Client: This site on the damage-inducible protein DinB, from Bacteroidota, mixes greasy helix and loop side chains with amides and charges of both signs. How can a nanobody cover the nonpolar surface while satisfying the polar groups?

Target: MINLAVQRYIYSMKEALLQFARYNIWANKLMIDTLLKLTAEQLDMEITSSFNTIRKTVQHTYAAEYIWLQRLQLVENPVWAGNDTDMAIADVCADWLKVSEALAAFVEKQFDDRALEHVVQYYNMQKQLFKTPVYQVLQHTFNHATYHRGQLITMLRQAGVTKIPSTDYIKMIWKN

Starting nanobody: EVQLVESGGGLVQAGGSLRLSCVASGITLKNRFLAWYRQPPGNERDWVATIFRRVTTYADSVKGRFTVSRDNAKNTLYLQMNSLEPEDTATYYCWDLFEDIWGQGTLVTVSS

Computed backbone of the complex, before any changes:
Amino acid sequence: MINLAVQRYIYSMKEALLQFARYNIWANKLMIDTLLKLTAEQLDMEITSSFNTIRKTVQHTYAAEYIWLQRLQLVENPVWAGNDTDMAIADVCADWLKVSEALAAFVEKQFDDRALEHVVQYYNMQKQLFKTPVYQVLQHTFNHATYHRGQLITMLRQAGVTKIPSTDYIKMIWKN
Amino acid sequence: EVQLVESGGGLVQAGGSLRLSCVASGITLKNRFLAWYRQPPGNERDWVATIFRRVTTYADSVKGRFTVSRDNAKNTLYLQMNSLEPEDTATYYCWDLFEDIWGQGTLVTVSS
């Protein structure tokens, strides 16, 4: 009779969040490749959603990742970029990817799961104080990006884009 | 490799002025979120000033005396420090948010 040792693989919270951060980069890159091919008419077409154009939705999604990166890095007076709709889409997309990469680097630099349990203190736009654990900030940030990528996919179809890559999380897993 | 190198520190009398420089290599500073910090002797690192695109912000203790600016052609961040006080004595660091990197620092000593 042969006894086989069962190797149990245990994911830490850090490993799970790092995978989520890397998914966020992968999904954003696929969206950006599509967004860079759009005309001004497509970017600025009025579509009923949380924000009424593709351009505004991209700007908001970028700005949200950026404000959370600033808060995670303990920036004293974080700057909201969501109203800077005068940026060229290529510049927004380039900065968006850099912010997404910086979020993954932030997760990778955390020593262990205990570092992810530390509380980040920040103020909202109404100067109200909030205190949130780092791991919840990261979960929110990547979930919020996923939410708006879902909206962007629908908006792209309404703007007449026919070849939209899938950003389904499991597809990243299958390619590995 | 990405590097930030500060310079322009030195000994200055109270009321004097200095301009600090932070030269970047391996990255382009245009449109980046950049900041100046300082570490007084025996103390923690304190935020001084931030520049992001056209927006600048300052710690209350330096407002009106310090100005942060950026020269994209020289890939250099500046801190103009006027009306220096002995309390401004510190090692000054530049920082880039995207790379989360610091320079090695430049020492400013303000004598009374």
């Amino acid at each position: 009779m042969i006894n086989l040792a069962v190797q149990r693989y245990i994911y830490s919270m850090k490993e799970a969040l790092l995978q989520f951060a890397r998914y966020n980069i992968w999904a954003n890159k696929l969206m950006i490749d599509t967004l860079l091919k759009l005309t001004a008419e497509q970017l600025d077409m009025e579509i009923t959603s949380s924000f009424n154009t593709i351009r505004k939705t991209v700007q908001h999604t970028y700005a949200a990742e950026y404000i959370w990166l600033q808060r995670l890095q303990l920036v004293e007076n974080p700057v909201w970029a969501g109203n800077d709709t005068d940026m060229a889409i290529a510049d927004v997309c380039a900065d968006w990817l850099k912010v997404s990469e910086a979020l993954a680097a932030f997760v990778e630099k955390q020593f262990d799961d205990r570092a992810l349990e530390h509380v980040v203190q920040y103020y909202n736009m109404q100067k109200q104080l909030f205190k949130t654990p780092v791991y919840q900030v990261l979960q929110h940030t990547f979930n919020h990006a996923t939410y708006h990528r879902g909206q962007l996919i629908t908006m792209l179809r309404q703007a007449g884009v026919t070849k939209i890559p899938s950003t389904d999380y499991i597809k990243m897993i299958w390619k590995n | 490799e990405v590097q930030l190198v500060e310079s322009g520190g030195g000994l200055v009398q109270a009321g004097g002025s200095l301009r600090l420089s932070c030269v970047a290599s391996g990255i382009t500073l245009k449109n980046r979120f950049l900041a100046w910090y300082r570490q007084p002797p025996g103390n923690e690192r304190d935020w001084v000033a931030t520049i992001f695109r056209r927006v600048t912000t300052y710690a209350d203790s330096v407002k009106g005396r310090f100005t942060v600016s950026r020269d994209n052609a020289k890939n250099t961040l500046y801190l103009q420090m006027n009306s220096l006080e002995p309390e401004d004595t510190a090692t000054y660091y530049c920082w880039d948010l995207f790379e989360d990197i610091w320079g090695q620092g430049t020492l400013v000593t303000v004598s009374s």

Consultant: Every structure and binding outcome here is computed, and none is measured. Numbering runs sequentially along each chain, without an antibody scheme.

Client: In the binder, CDR1 Asn31 grazes target Asp95, and CDR2 Thr57 grazes target Asn77. Is N31S+T57K predicted to bind more strongly or weakly than the start?

Consultant: More strongly, so it becomes the working design. Ser31 has no lasting contact, while Lys57 hydrogen-bonds to the target backbone at Asn77 and Pro78 and lies against Asn77 and Val79. Lysine's reach plausibly helps, though neither substitution is tested alone.

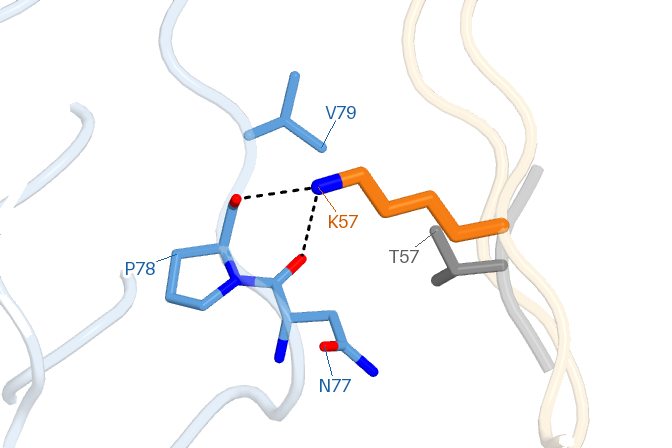
T57K with target Asn77, Pro78 and Val79, showing the old side chain gray, the new orange and target residues blue. The close-ups each come from a single predicted structure, whose polar contacts are dashed; the description keeps to bonds found in a majority of the models.

Client: In CDR3, Trp95 rests on target Gln73 and Val75, and Leu97 on target Tyr66, Leu69, Gln70 and Gln73. How would you classify W95M+L97A?

Consultant: As sharply affinity-reducing in the prediction. No reliable binding arrangement emerges. Shrinking both side chains probably removes too much packing.

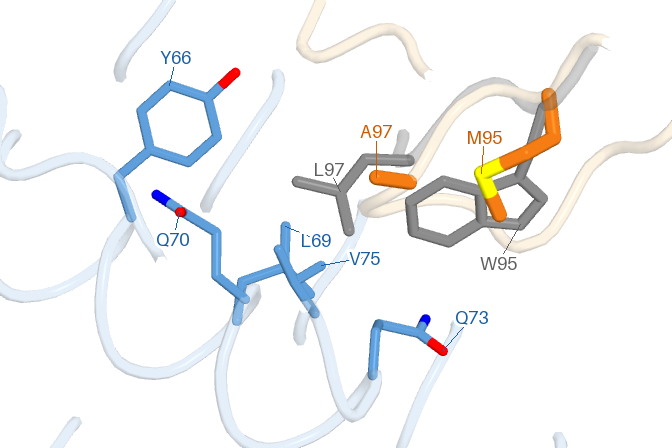
W95M+L97A overlaid on the earlier pose, with target Tyr66, Leu69, Gln70, Gln73 and Val75.

Client: CDR3 Phe98 contacts target Tyr66, Leu69, Lys98 and Val99. How does binding shift, if at all, with F98P?

Consultant: Predicted binding shifts upward, and the substitution is kept. Pro98 only brushes target Tyr66 and Ala102, but binder Asp100 gains a hydrogen bond to target Gln73. Proline may favor a useful loop shape.

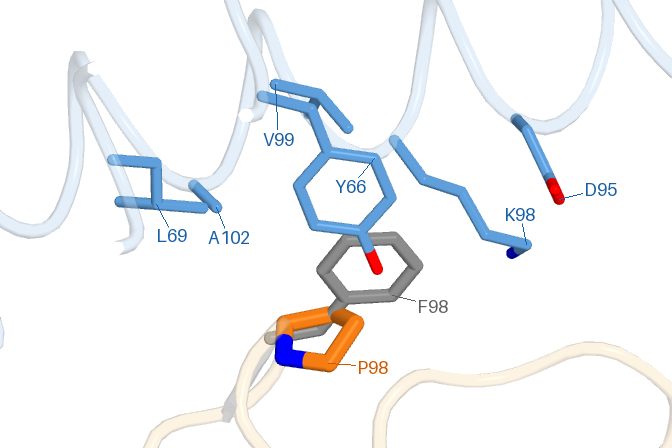
F98P with target Tyr66, Leu69, Lys98, Val99 and Ala102.

Client: Binder Ser31 now skims target Asp95, and CDR2 Phe52 sits against target Tyr66, Val79 and Ala81. Would you expect S31A+F52E to destabilise the complex?

Consultant: Yes, it is likely destabilised severely, with no convincing docking. A carboxylate on that nonpolar patch is the likelier cause, although Ala31 may contribute.

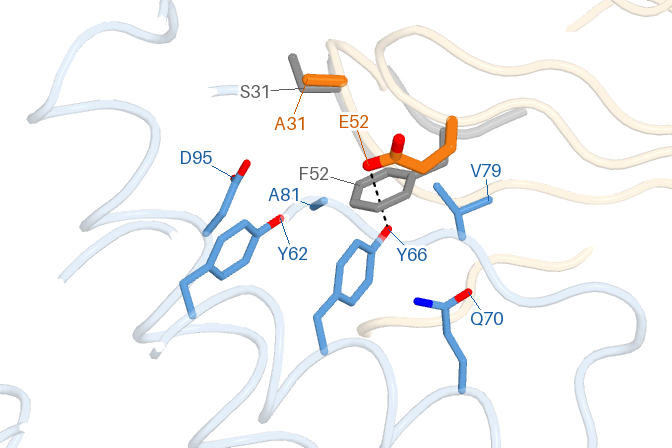
S31A+F52E with target Tyr66, Val79, Ala81 and Asp95.

Client: CDR1 Phe33 spans target Tyr66, Gln70, Val75 and Val79. Does F33I bind less or more avidly than the working design?

Consultant: Far less avidly, as modelled. Ile33 keeps target Tyr66 and Gln70, and its backbone hydrogen-bonds to Tyr66, but it misses both valines. Binder Asp100 also loses its bond to target Gln73. The lost nonpolar contact apparently goes uncompensated.

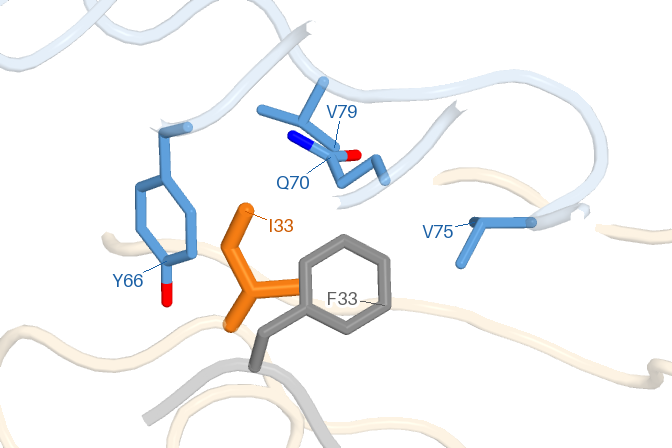
F33I with target Tyr66, Gln70, Val75 and Val79.

Client: Binder Phe52 covers target Tyr66, Val79 and Ala81, and its CDR2 neighbor Val55 also meets Val79. Is F52V+V55L a stronger or weaker binder?

Consultant: Much weaker by prediction, with no dependable placement. Valine probably cannot fill the ring's space, even with a larger leucine nearby.

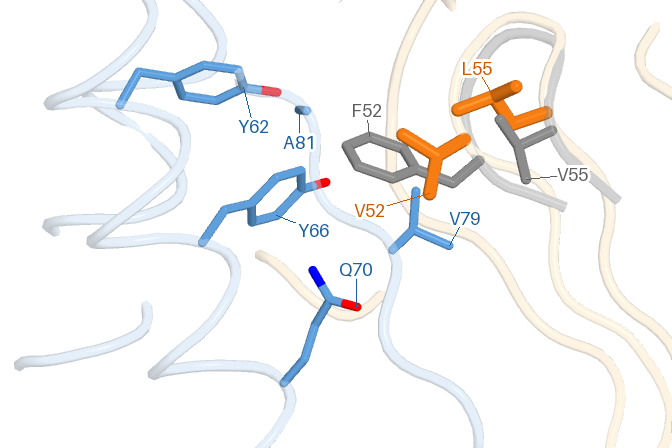
F52V+V55L with target Tyr66, Val79 and Ala81.

Client: CDR1 Arg32 lies near another positive charge, target Lys98. Is R32D affinity-enhancing, affinity-reducing or neutral?

Consultant: About neutral as computed, so the working design stands. Asp32 forms a salt bridge with that lysine. Binder Ser31 gains a hydrogen bond to target Asp95, and the backbones of binder Phe33 and Leu97 bond to target Tyr66. However, Phe33 stops packing against Tyr66, which may offset those gains.

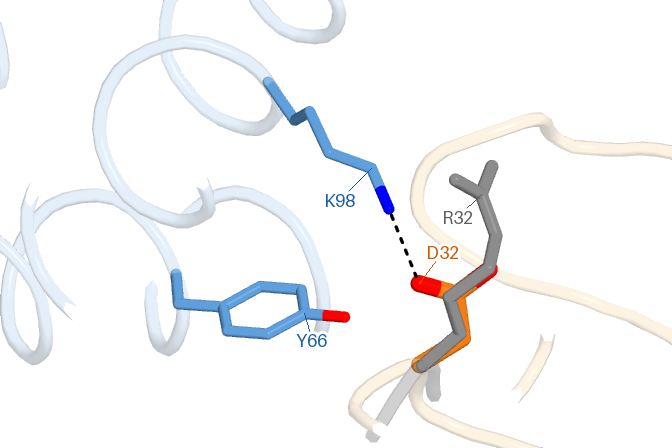
R32D with target Tyr66 and Lys98.

Client: Binder Leu97 nestles among target Tyr66, Leu69, Gln70 and Gln73. Can you tell me how binding shifts, if at all, with L97I?

Consultant: It shifts steeply downward in the prediction, and the binder's position becomes uncertain. Isoleucine is similarly greasy but branches closer to the backbone, a shape that may fit poorly among the present neighbors.

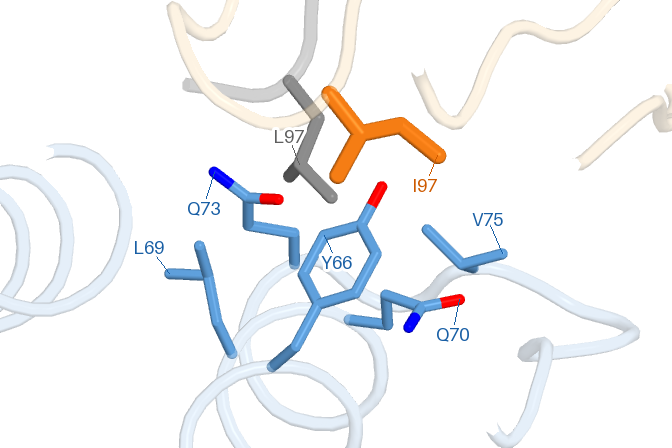
L97I with target Tyr66, Leu69, Gln70 and Gln73.

Client: Binder Arg32 still faces target Lys98, while CDR3 Asp100 hydrogen-bonds to target Gln73 and pairs with target Lys109. Would R32D+D100N destabilise the complex?

Consultant: No, it is predicted to be stabilised, and both substitutions carry forward. Asp32 bridges to target Lys98 despite the like charge of target Asp95 nearby, while Asn100 only grazes its predecessor's partners. Binder Lys30 pairs with target Asp91, and the backbones of binder Thr28 and Phe33 bond to target Lys98 and Tyr66, respectively. Since R32D alone is neutral, D100N seems to matter, by itself or jointly, though its own contacts don't explain why.

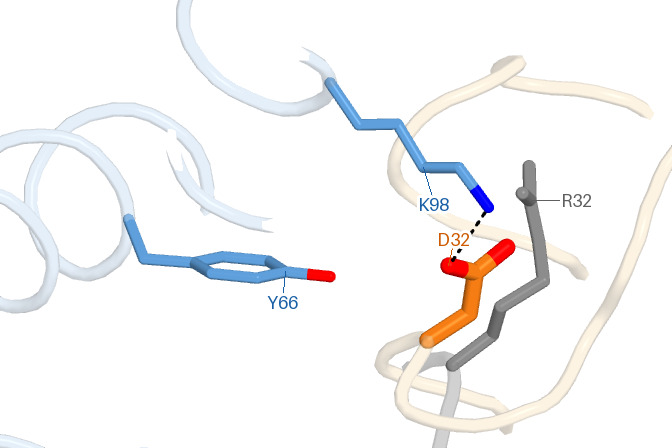
R32D with target Tyr66 and Lys98.

Client: In this working design, Leu97 still touches target Tyr66, Leu69, Gln70 and Gln73. Does L97I bind less or more avidly here?

Consultant: Much less avidly, the prediction says, again without a trustworthy pose. The altered charges apparently do nothing to accommodate isoleucine's shape.

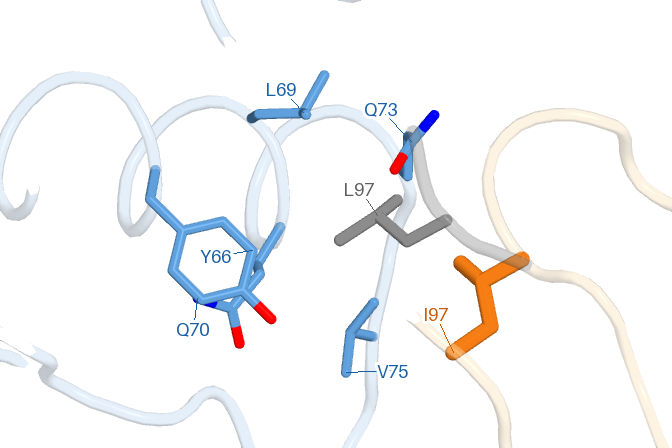
L97I with target Tyr66, Leu69, Gln70, Gln73 and Val75.

Client: Binder Phe33 now lies against target Tyr66, Gln70 and Val75, with its backbone bonded to Tyr66. Is F33I stronger or weaker in this setting?

Consultant: Weaker, as computed. Ile33 keeps those contacts except Val75, a loss that may again be costly. Binder Leu97 gains a backbone bond to target Tyr66, and binder Pro98 packs there, but hydrogen bonds from binder Thr28 to target Lys98 and binder Arg53 to target Tyr62 disappear.

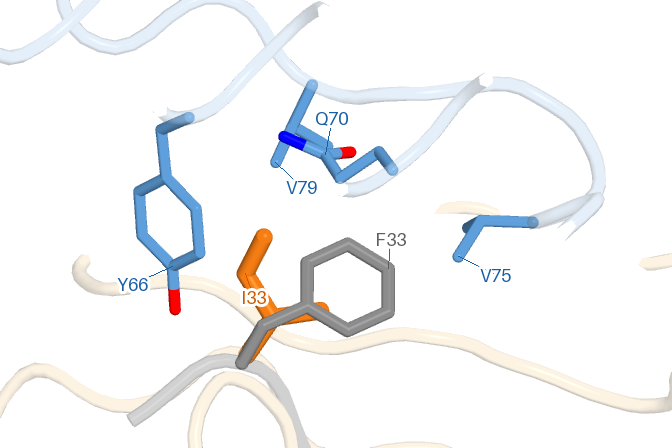
F33I with target Tyr66, Gln70, Val75 and Val79.

Client: Binder Val55 touches target Val79, and binder Leu97 the target helix from Tyr66 to Gln73. How would you classify V55W+L97V?

Consultant: As strongly affinity-reducing by prediction. The mutant finds no settled pose. Tryptophan may crowd the target loop, valine may fall short of the helix, or both.

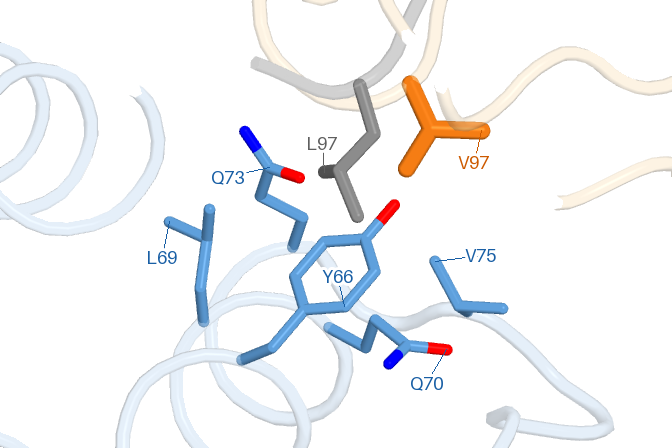
L97V with target Tyr66, Leu69, Gln70 and Gln73.

Client: Binder Phe52 meets target Tyr66, Val79 and Ala81. Beside it, Arg53 lies along target Tyr62, Asp84 and Met87, hydrogen-bonding to Tyr62 and forming salt bridges with Asp84 and Asp95. Does F52Y+R53N shift binding?

Consultant: Modelled binding shifts far downward, leaving no credible arrangement. Losing the salt bridges could be responsible, as could pushing a hydroxyl into a nonpolar patch.

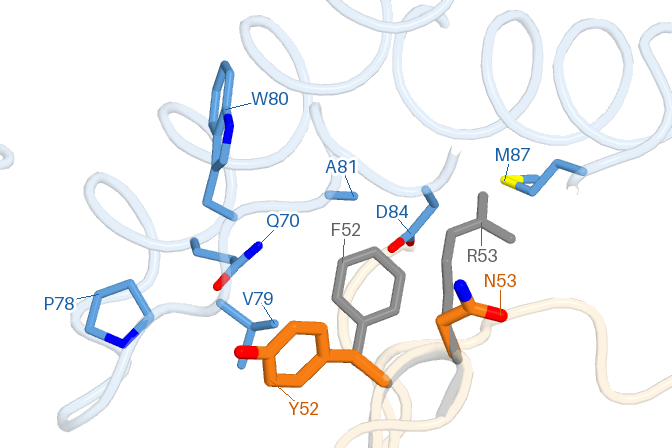
F52Y+R53N overlaid on the earlier pose, with target Val79, Ala81, Asp84 and Met87.

Client: Binder Phe33 contacts target Tyr66, Gln70 and Val75; binder Val55, target Val79; and binder Leu97, target Tyr66, Leu69, Gln70 and Gln73. Would you expect F33I+V55I+L97I to destabilise the complex?

Consultant: No, it is predicted to be stabilised, and this becomes the working design. Ile33 holds target Tyr66 and Gln70, and Ile55 keeps target Val79. Ile97 now bonds through its backbone to target Gln73 and rests on target Val75, which Ile33 gives up.

Elsewhere, binder Tyr37 bonds to the backbone of target Glu76, binder Lys57 bonds to target Asn77, and binder Pro98 gains packing against target Tyr66 as binder Phe52 loses it. The hydrogen bonds from binder Thr28 and Arg53 disappear again. F33I and L97I each hurt alone, so the three substitutions probably repack together, and none can take sole credit.

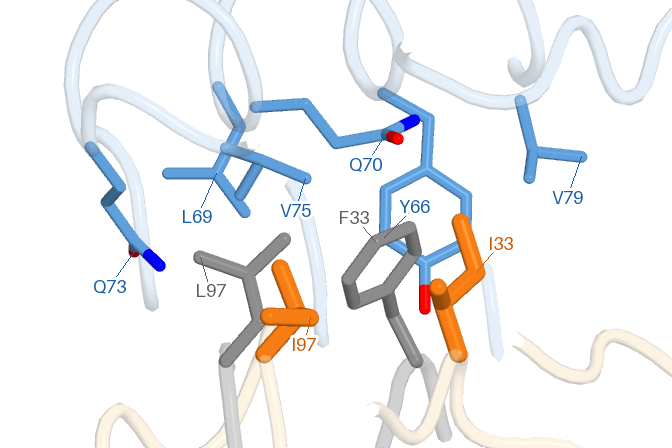
F33I+L97I with target Tyr66, Gln70, Gln73, Val75 and Val79.

Client: Binder Arg53 now pairs with target Asp84 and touches target Met87, while binder Lys57 bonds to target Asn77 and the Pro78 backbone and leans on Val79. Does R53M+K57Q bind less or more avidly?

Consultant: Far less avidly in the prediction, with no well-defined complex. Removing both positive charges probably loosens the hold on this acidic target loop.

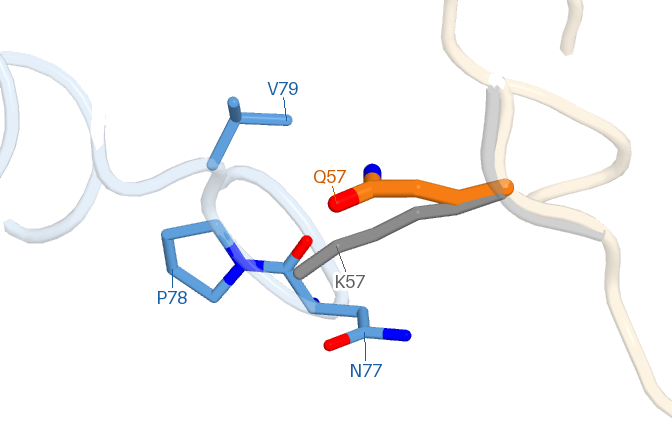
K57Q overlaid on the earlier pose, with target Asn77, Pro78 and Val79.

Client: Which design comes out best overall?

Consultant: The one carrying N31S+R32D+F33I+V55I+T57K+L97I+F98P+D100N. It is predicted to bind far better than the start, with a confidently modelled interface.

Its sequence: EVQLVESGGGLVQAGGSLRLSCVASGITLKSDILAWYRQPPGNERDWVATIFRRITKYADSVKGRFTVSRDNAKNTLYLQMNSLEPEDTATYYCWDIPENIWGQGTLVTVSS

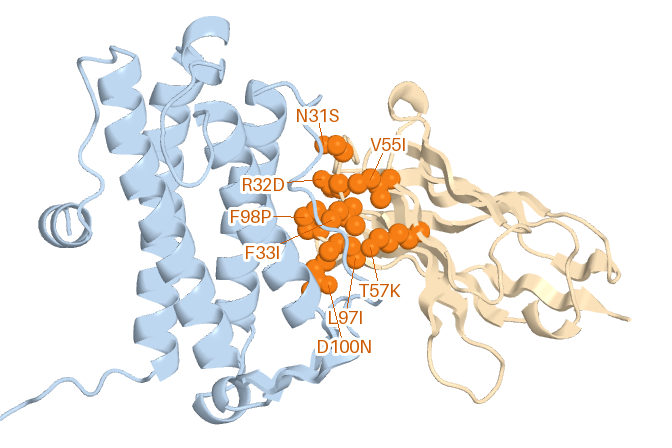
The final complex, with the target pale blue, the binder pale orange and side chains that differ from the start as orange spheres.

Client: What does this target want from a binder?

Consultant: The predictions favor a closely fitted nonpolar center. Binder Phe52 and Ile55 cover target Val79, binder Trp95 and Ile97 cover target Val75, and binder Ile33 and Pro98 meet target Tyr66.

Around that center, they favor complementary polar groups. Binder Arg53 and Arg54 face target Asp84, with Arg54 also reaching target Asp86. Binder Lys57 bonds to target Asn77 and Pro78, binder Asp32 and Glu99 pair with target Lys98, and the binder's neutral Asn100 lies against target Gln73.

They disfavor mutants that charge or shrink binder position 52, shrink 95 and 97 together, or strip the positive charge from 53 and 57, although all of that evidence comes from paired substitutions. Isoleucine at 33 or 97 is disfavored alone and favored with both present alongside Ile55, so the packing side chains are best judged as a set.